A nanobody against YafQ, one step at a time

This site on the gammaproteobacterial mRNA interferase YafQ mixes aromatic and aliphatic side chains with acids, bases and exposed backbone. A binder must cover the greasy parts while compensating the polar groups for the water it displaces. Every structure and binding outcome here is computed, and none is measured.

The target sequence is: MLELELATQFKRDLKKIVKQGKDRKLIDSIVGQLQREEPLHPKHQDHNLSGNWHGYRECHITPDWLLIYKVIKDECMQLLRLSRTGSHSDLFK

The starting nanobody (VHH) is: EVQLLESGGGEVQPGGSLRLSCAASGFTFSGEIMSWYRQAPGKQREWVSEILDGGDTSYAESVKGRFTISRDNAKNTLYLQMSSLRAEDTAVYYCAKFTLQRNGDATPHWGQGTLVTVKP

A model of the two together, with the target as the first chain:
């Protein structure tokens, strides 16, 4: 099971999303699946990012609620890094 | 081959400052996301900071406001400016580059590390 590594900005993003009335249980469910390395349902559109974010992945919690993350593995590390979450416009201004 | 060489570590008093450097070769530095990690004795390696190839930065909560990551793409060098140092910052500091595996996992390439000791 991957250990969580939370970026400071992710924590702020999450607080904003919750204040906007989004259901936190939805992102908690997806993060749990990612920590267990389970494939996400195709509706979540999990894919590699390019450009500035190359090396990161993106998935859709809901159609306009994104999670940017990275799975980091070597002999000593098994991490799920959560970098950003929020609407497309908030993350890619 | 990927090579990363950290420097700038040393002993410092609490509240002091150090600037770490990481000289990079063997890849196109300007196109890469670069990170700093650290490892205290007896603990797992932990993330400190990251800078995207476009210059956006992020920090672990424990160092935000005290550490500044930067890069000089002309010199293929990554920096970490550390200030207001505390005993808990004592660690070997590593710069890192990640290579994506076919399955989507990211595998780190580490330097040899540079030791930072903050005297109690």
């Amino acid at each position: 099971m991957l250990e969580l590594e939370l970026a400071t900005q992710f924590k702020r993003d999450l607080k904003k999303i919750v204040k906007q009335g989004k259901d936190r249980k939805l992102i908690d469910s997806i993060v749990g699946q990612l920590q267990r390395e389970e494939p996400l349902h195709p509706k979540h559109q999990d894919h590699n990012l390019s450009g500035n974010w190359h090396g990161y992945r993106e998935c859709h919690i809901t159609p306009d609620w994104l999670l940017i993350y990275k799975v980091i593995k070597d002999e000593c590390m098994q991490l799920l890094r959560l970098s950003r979450t929020g609407s497309h416009s908030d993350l890619f201004k | 081959e990927v090579q990363l060489l950290e420097s700038g570590g040393g002993e410092v008093q609490p509240g002091g400052s150090l600037r770490l450097s990481c000289a990079a070769s063997g890849f196109t530095f300007s196109g890469e996301i670069m990170s700093w990690y650290r490892q205290a004795p007896g603990k797992q390696r932990e993330w400190v900071s990251e800078i995207l190839d476009g210059g956006d930065t992020s920090y672990a909560e424990s160092v935000k406001g005290r550490f500044t990551i930067s890069r000089d793409n002309a010199k293929n060098t990554l920096y970490l400016q550390m200030s207001s140092l505390r005993a808990e910052d004592t660690a070997v500091y590593y710069c890192a580059k990640f290579t994506l595996q076919r399955n989507g996992d990211a595998t780190p390439h580490w330097g040899q590390g540079t030791l930072v000791t903050v005297k109690p």

Numbering is sequential along each chain and follows no antibody scheme. At the start, the binder's CDR3 loop lies along target residues Lys70 to Asp74. Binder Ile33 and Leu52 rest on target Trp53, and binder Glu50 pairs with target Lys70 and Arg81. Each step mutates the best design so far, called the parent, and is compared with it.

Step 1 is A106D in CDR3, where Ala106 rests against target Lys70 and makes backbone-to-backbone hydrogen bonds with target Val71 and Lys73. The A106D variant is predicted to bind the target worse. No reliable binding arrangement emerges. Despite the nearby lysines, a carboxylate may be costly to strip of water so close to paired backbones.

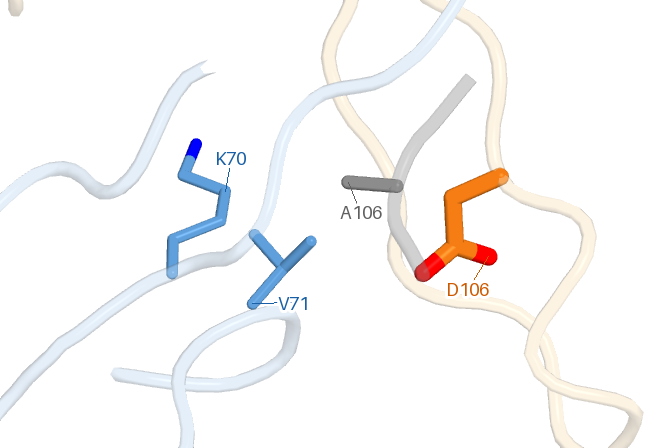
A106D is overlaid on the parent's pose, with the old side chain gray, the new one orange, and target Lys70 and Val71 blue. The close-ups each come from a single predicted structure, whose polar contacts are dashed; the text goes by what most predictions agree on, which may be fewer bonds.

Step 2, R102Q, changes a CDR3 arginine that has no lasting contact with the target. The modelled interface after R102Q is plausibly as stable as before. The glutamine finds no steady partner either, which probably explains the indifference, although binder Leu100 loses touch with target Gly55. The parent stays.

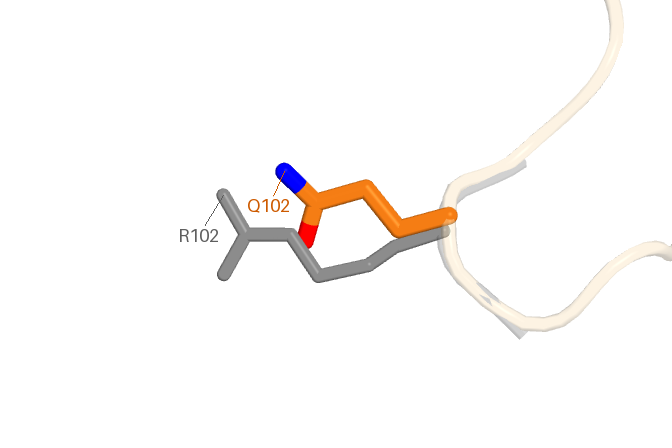
R102Q is shown with no target residue near enough to draw.

Step 3 returns to binder Ala106, beside target Lys70 and backbone-paired with Val71 and Lys73. Consider A106N, which is predicted to improve binding greatly. Asn106 keeps those contacts, hydrogen-bonds to the backbone of target Gly55 and Val71, and packs against Gly55 and Ile72. Binder Tyr37 also gains a hydrogen bond to target Glu5. A neutral amide can both donate and accept hydrogen bonds, which likely lets it bridge the target's loop and strand. A106N is carried forward.

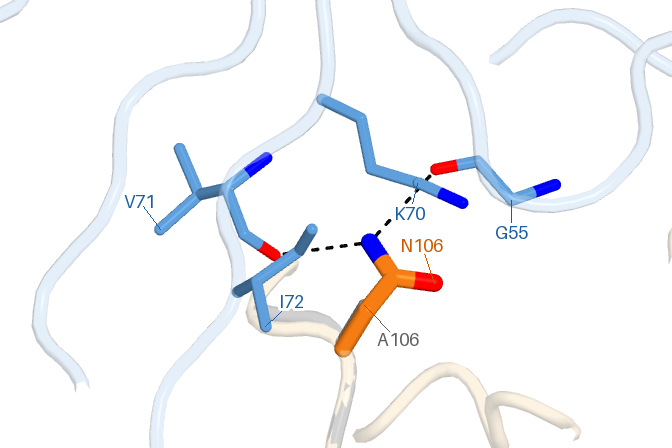
A106N is shown with target Gly55, Lys70, Val71 and Ile72.

Step 4 is S58D in CDR2, where Ser58 only grazes target Arg81. Following S58D, the binder is expected to bind much more strongly. Asp58 hydrogen-bonds to the backbone of target Thr8 and Gln9 and packs against Thr8. These residues begin a helix, where free backbone NH groups and a partial positive charge typically welcome a carboxylate, so the aspartate probably caps it. S58D joins A106N in the parent.

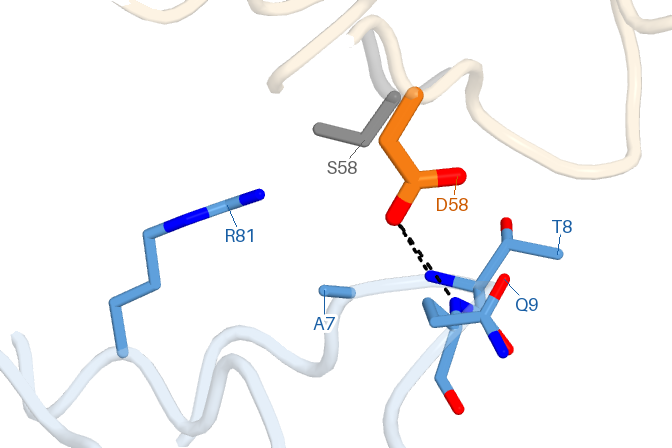
S58D is shown with target Ala7, Thr8, Gln9 and Arg81.

Step 5, N106D, alters the binder amide that bridges the backbone of target Gly55 and Val71. If N106D is applied, predicted binding falls sharply. The variant cannot be placed with confidence. Aspartate has nearly the shape of asparagine but is charged and lacks the NH2 donor, so it would plausibly face backbone carbonyls with nothing to offer them. This agrees with step 1, and Asn106 stays.

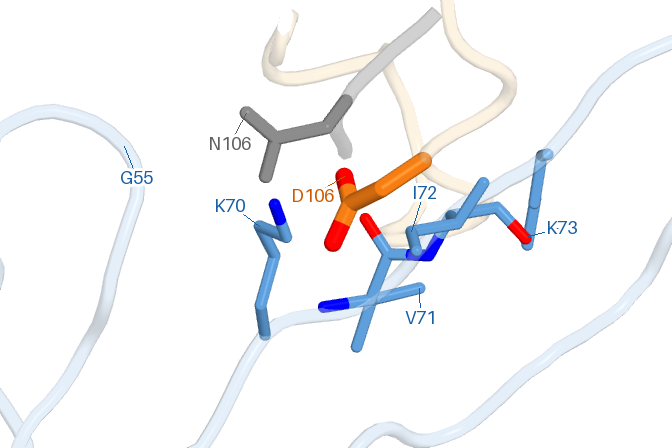
N106D is overlaid on the parent's pose near target Gly55 and Lys70 to Lys73.

Step 6 is L100D/T107V in CDR3. Leu100 lies against target Gly55, and Thr107 just brushes target Lys73. It would seem that L100D/T107V leaves predicted affinity lower. Both new residues keep the old contacts, while binder Asp58 gains packing with target Gln9 and binder Arg45 loses it with target Met77. These shifts do not clearly explain the decline, and neither mutation can be blamed alone. Both are dropped.

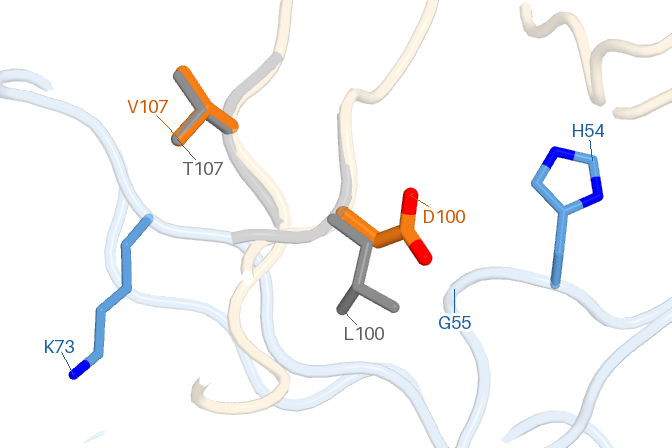
L100D/T107V is shown with target His54, Gly55 and Lys73.

Step 7, D58Q/F98K, replaces the aspartate bonded to target Thr8 and Gln9 and a CDR3 phenylalanine that covers target Ile72. The D58Q/F98K variant is predicted to bind far worse. It yields no trustworthy complex. Losing the charge at the helix end could be responsible, as could putting a lysine on a hydrophobic contact, and the pair does not separate the two.

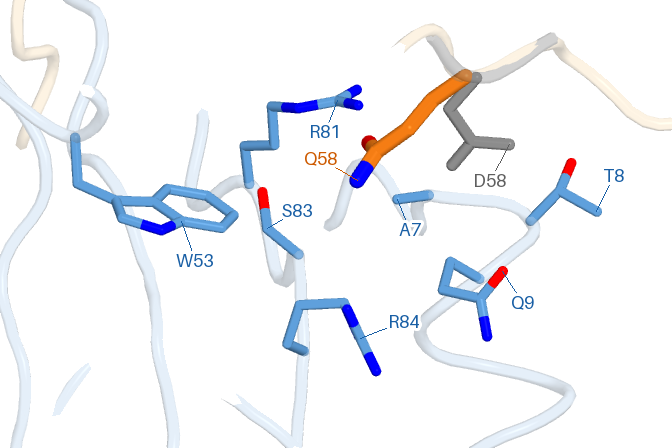
D58Q is overlaid on the parent's pose near target residues including Thr8, Gln9 and Arg81.

Step 8 is N106Y, at the asparagine that bonds to target Gly55 and Val71 and touches Lys70 and Ile72. The modelled interface after N106Y is plausibly less stable. Tyr106 retains the backbone pairing and a bond to Gly55, but lacks the side-chain bond to Val71 and the Ile72 contact. Binder Ile33 and Leu100 also lose their packing on target Trp53 and Gly55, respectively. The ring may be too bulky to bridge as the amide does, and the parent stands.

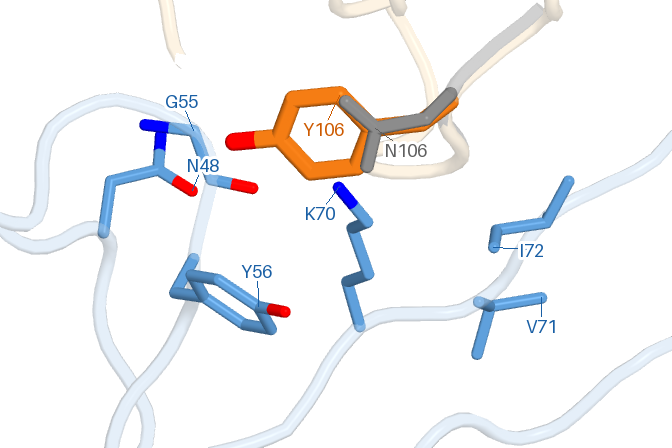
N106Y is shown with target residues including Gly55, Lys70, Val71 and Ile72.

Step 9 changes Ile33 in CDR1, which sits on target Trp53 and Tyr56, and Asp53 in CDR2, which scarcely reaches target Asn52. Consider I33W/D53I, which is computed to worsen binding greatly. No dependable pose is found. Tryptophan may crowd the target's aromatic pair, but the loss of the binder's polar aspartate could also contribute.

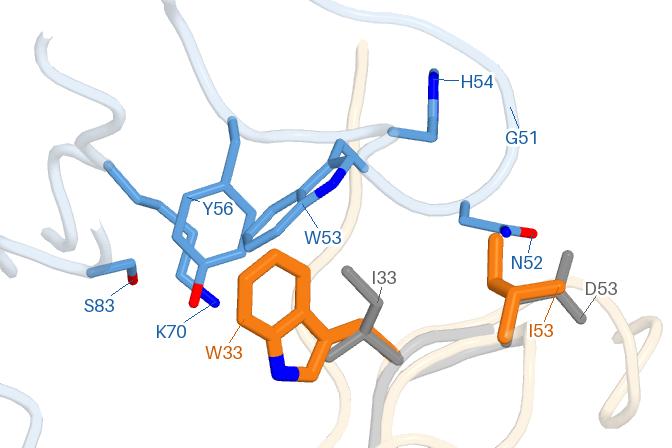
I33W/D53I is overlaid on the parent's pose near target residues including Asn52, Trp53 and Tyr56.

Step 10, D58E, adds one methylene to the acid that rests on target Thr8 and bonds to the backbone of Thr8 and Gln9. Following D58E, the binder is expected to bind much more weakly. Glu58 still makes those hydrogen bonds but no longer packs against Thr8, and binder Trp47 loses contact with target Ala7. The longer side chain may hold the surfaces apart, suggesting that reach matters as well as charge.

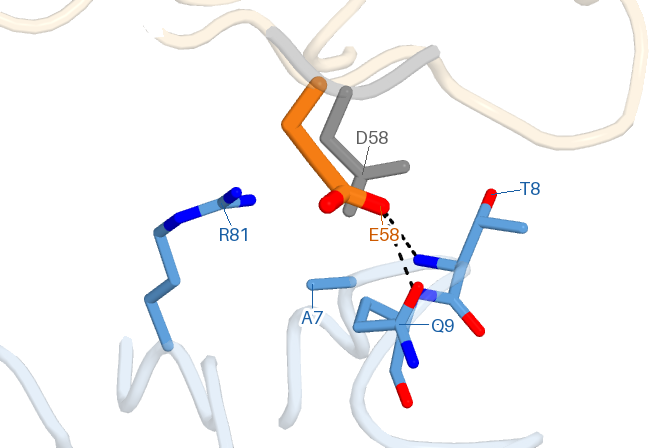
D58E is shown with target Ala7, Thr8, Gln9 and Arg81.

Step 11, D58K, reverses the charge of the same aspartate at target Thr8 and Gln9. If D58K is applied, computed binding drops steeply. No convincing complex results. Lysine's ammonium group cannot accept hydrogen bonds from backbone NH groups, and the helix end and nearby target Arg81 likely repel it. Asp58 stays.

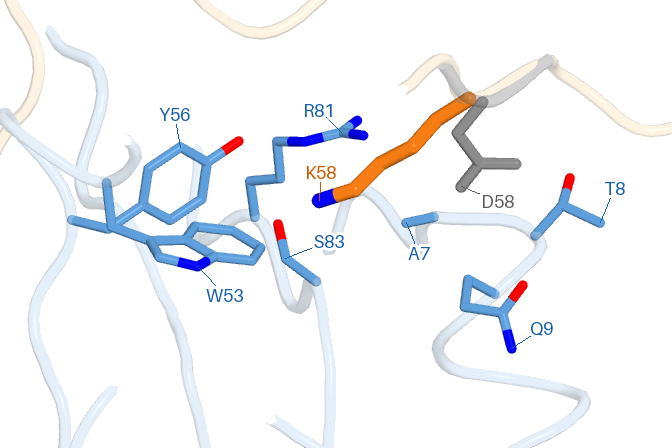
D58K is overlaid on the parent's pose near target residues including Thr8, Gln9 and Arg81.

Step 12 is F98L/P108S in CDR3. Phe98 and Pro108 both lean on target Ile72, and the proline also meets target Asp74. The F98L/P108S variant is predicted to bind far worse. Its placement on the target is uncertain. The mutations may thin the hydrophobic cover over Ile72 and loosen the loop, though their separate shares are unknown.

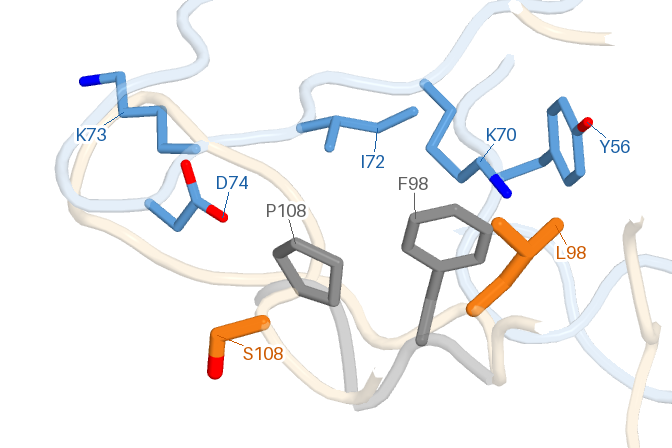
F98L/P108S is overlaid on the parent's pose near target residues including Ile72 and Asp74.

Step 13 is E50Q in CDR2. Glu50 forms salt bridges with target Lys70 and Arg81 and a hydrogen bond with target Tyr56. The modelled interface after E50Q is plausibly far less stable. There is no reliable pose to inspect. Because glutamine preserves size while removing charge, the likely cause is that the target's basic residues lose their counterion. Glu50 stays.

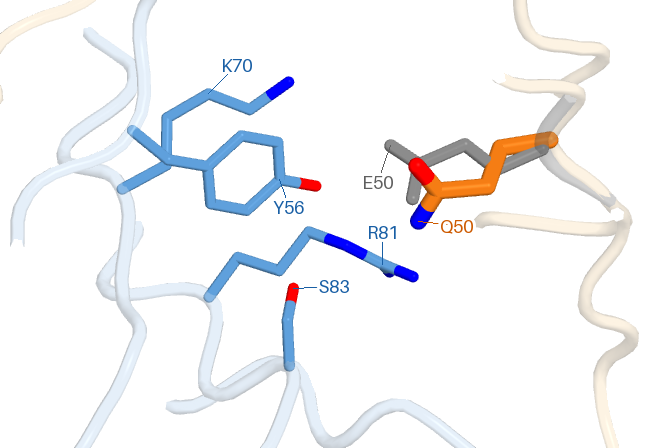
E50Q is overlaid on the parent's pose near target Tyr56, Lys70, Arg81 and Ser83.

Step 14 is L52F/L100Q. Leu52 in CDR2 touches target Trp53, and Leu100 in CDR3 touches target Gly55. The modelled interface after L52F/L100Q is plausibly more stable. Phe52 remains on Trp53, while Gln100 stays against Gly55 and adds hydrogen bonds to its backbone and to target Asn48. Elsewhere, binder Asp105 gains contact with target Val71, binder Asn106 leaves target Ile72, and binder Glu61 loses a backbone hydrogen bond to target Thr8. Aromatic packing, the new polar bonds or both may account for the gain. The pair is carried forward.

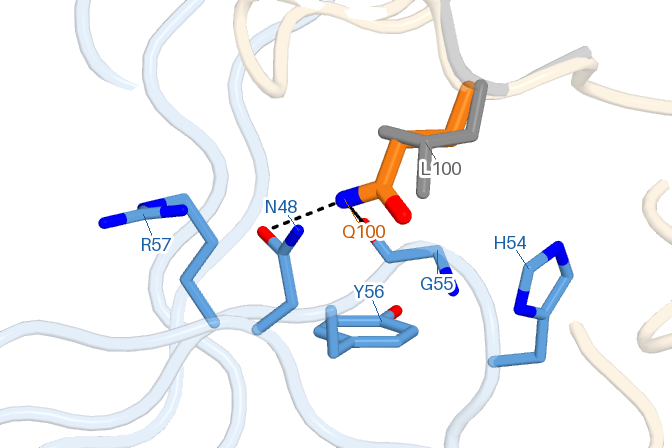
L100Q is shown with target Asn48, His54, Gly55, Tyr56 and Arg57.

Step 15 adds a hydroxyl to binder Phe98, the ring on target Ile72. Consider F98Y, which is predicted to worsen binding greatly. Tyr98 keeps Ile72, touches target Lys70 and hydrogen-bonds to target Arg81. However, binder Tyr37 trades its contacts with target Glu5 for a bond to Arg81, and binder Ile33 loses target Trp53. The hydroxyl may be expensive to bury or may upset the surrounding polar network, so added contacts need not mean a better interface. Phe98 stays.

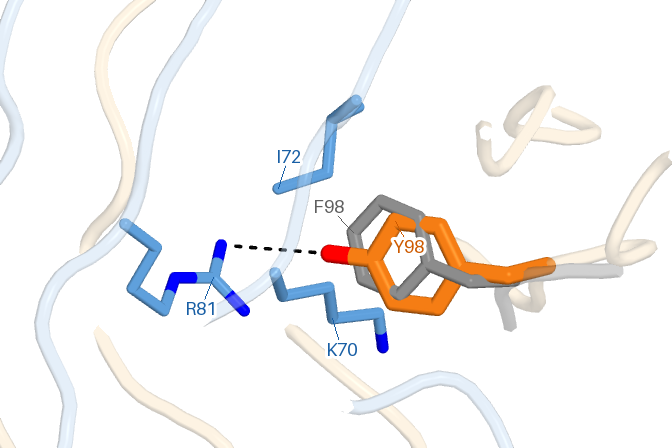
F98Y is shown with target Lys70, Ile72 and Arg81.

Step 16 is E50T. In the current parent, Glu50 bonds to target Tyr56 and forms a salt bridge with target Arg81. Following E50T, the binder is expected to bind much more weakly. It adopts a different pose, with Thr50 only skimming target Asn52. As with glutamine, losing the acid probably removes an anchor, and threonine also lacks the reach.

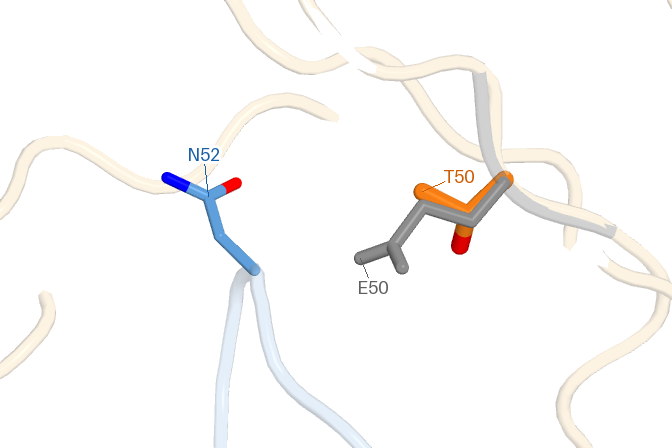
E50T is shown near target Asn52, with the parent overlaid on the new pose.

The best design of the series carries L52F/S58D/L100Q/A106N. Its interface is confidently modelled, and it is predicted to bind far better than the start.

Its sequence is: EVQLLESGGGEVQPGGSLRLSCAASGFTFSGEIMSWYRQAPGKQREWVSEIFDGGDTDYAESVKGRFTISRDNAKNTLYLQMSSLRAEDTAVYYCAKFTQQRNGDNTPHWGQGTLVTVKP

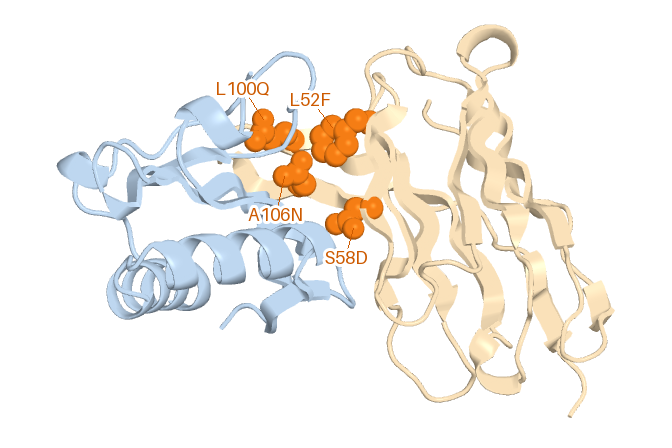
The whole final complex shows the target in pale blue, the binder in pale orange and the side chains that differ from the start as orange spheres.

Against this target, the predictions favor closely fitted polar side chains that satisfy exposed backbone. The clearest are aspartate at binder position 58, facing the helix start at target Thr8 and Gln9, and asparagine at 106, bridging target Gly55 and Val71. They also favor glutamate at binder position 50, opposite target Tyr56 and Arg81, and phenylalanine at 98 on target Ile72. Support for binder Phe52 on target Trp53 and binder Gln100 at target Asn48 and Gly55 comes only from paired mutations, as does the case for keeping binder Ile33 and Pro108. In the binder, the predictions argue against an acid or a bulky ring at 106, a longer or positive side chain at 58, a neutral residue at 50 and an added hydroxyl at 98.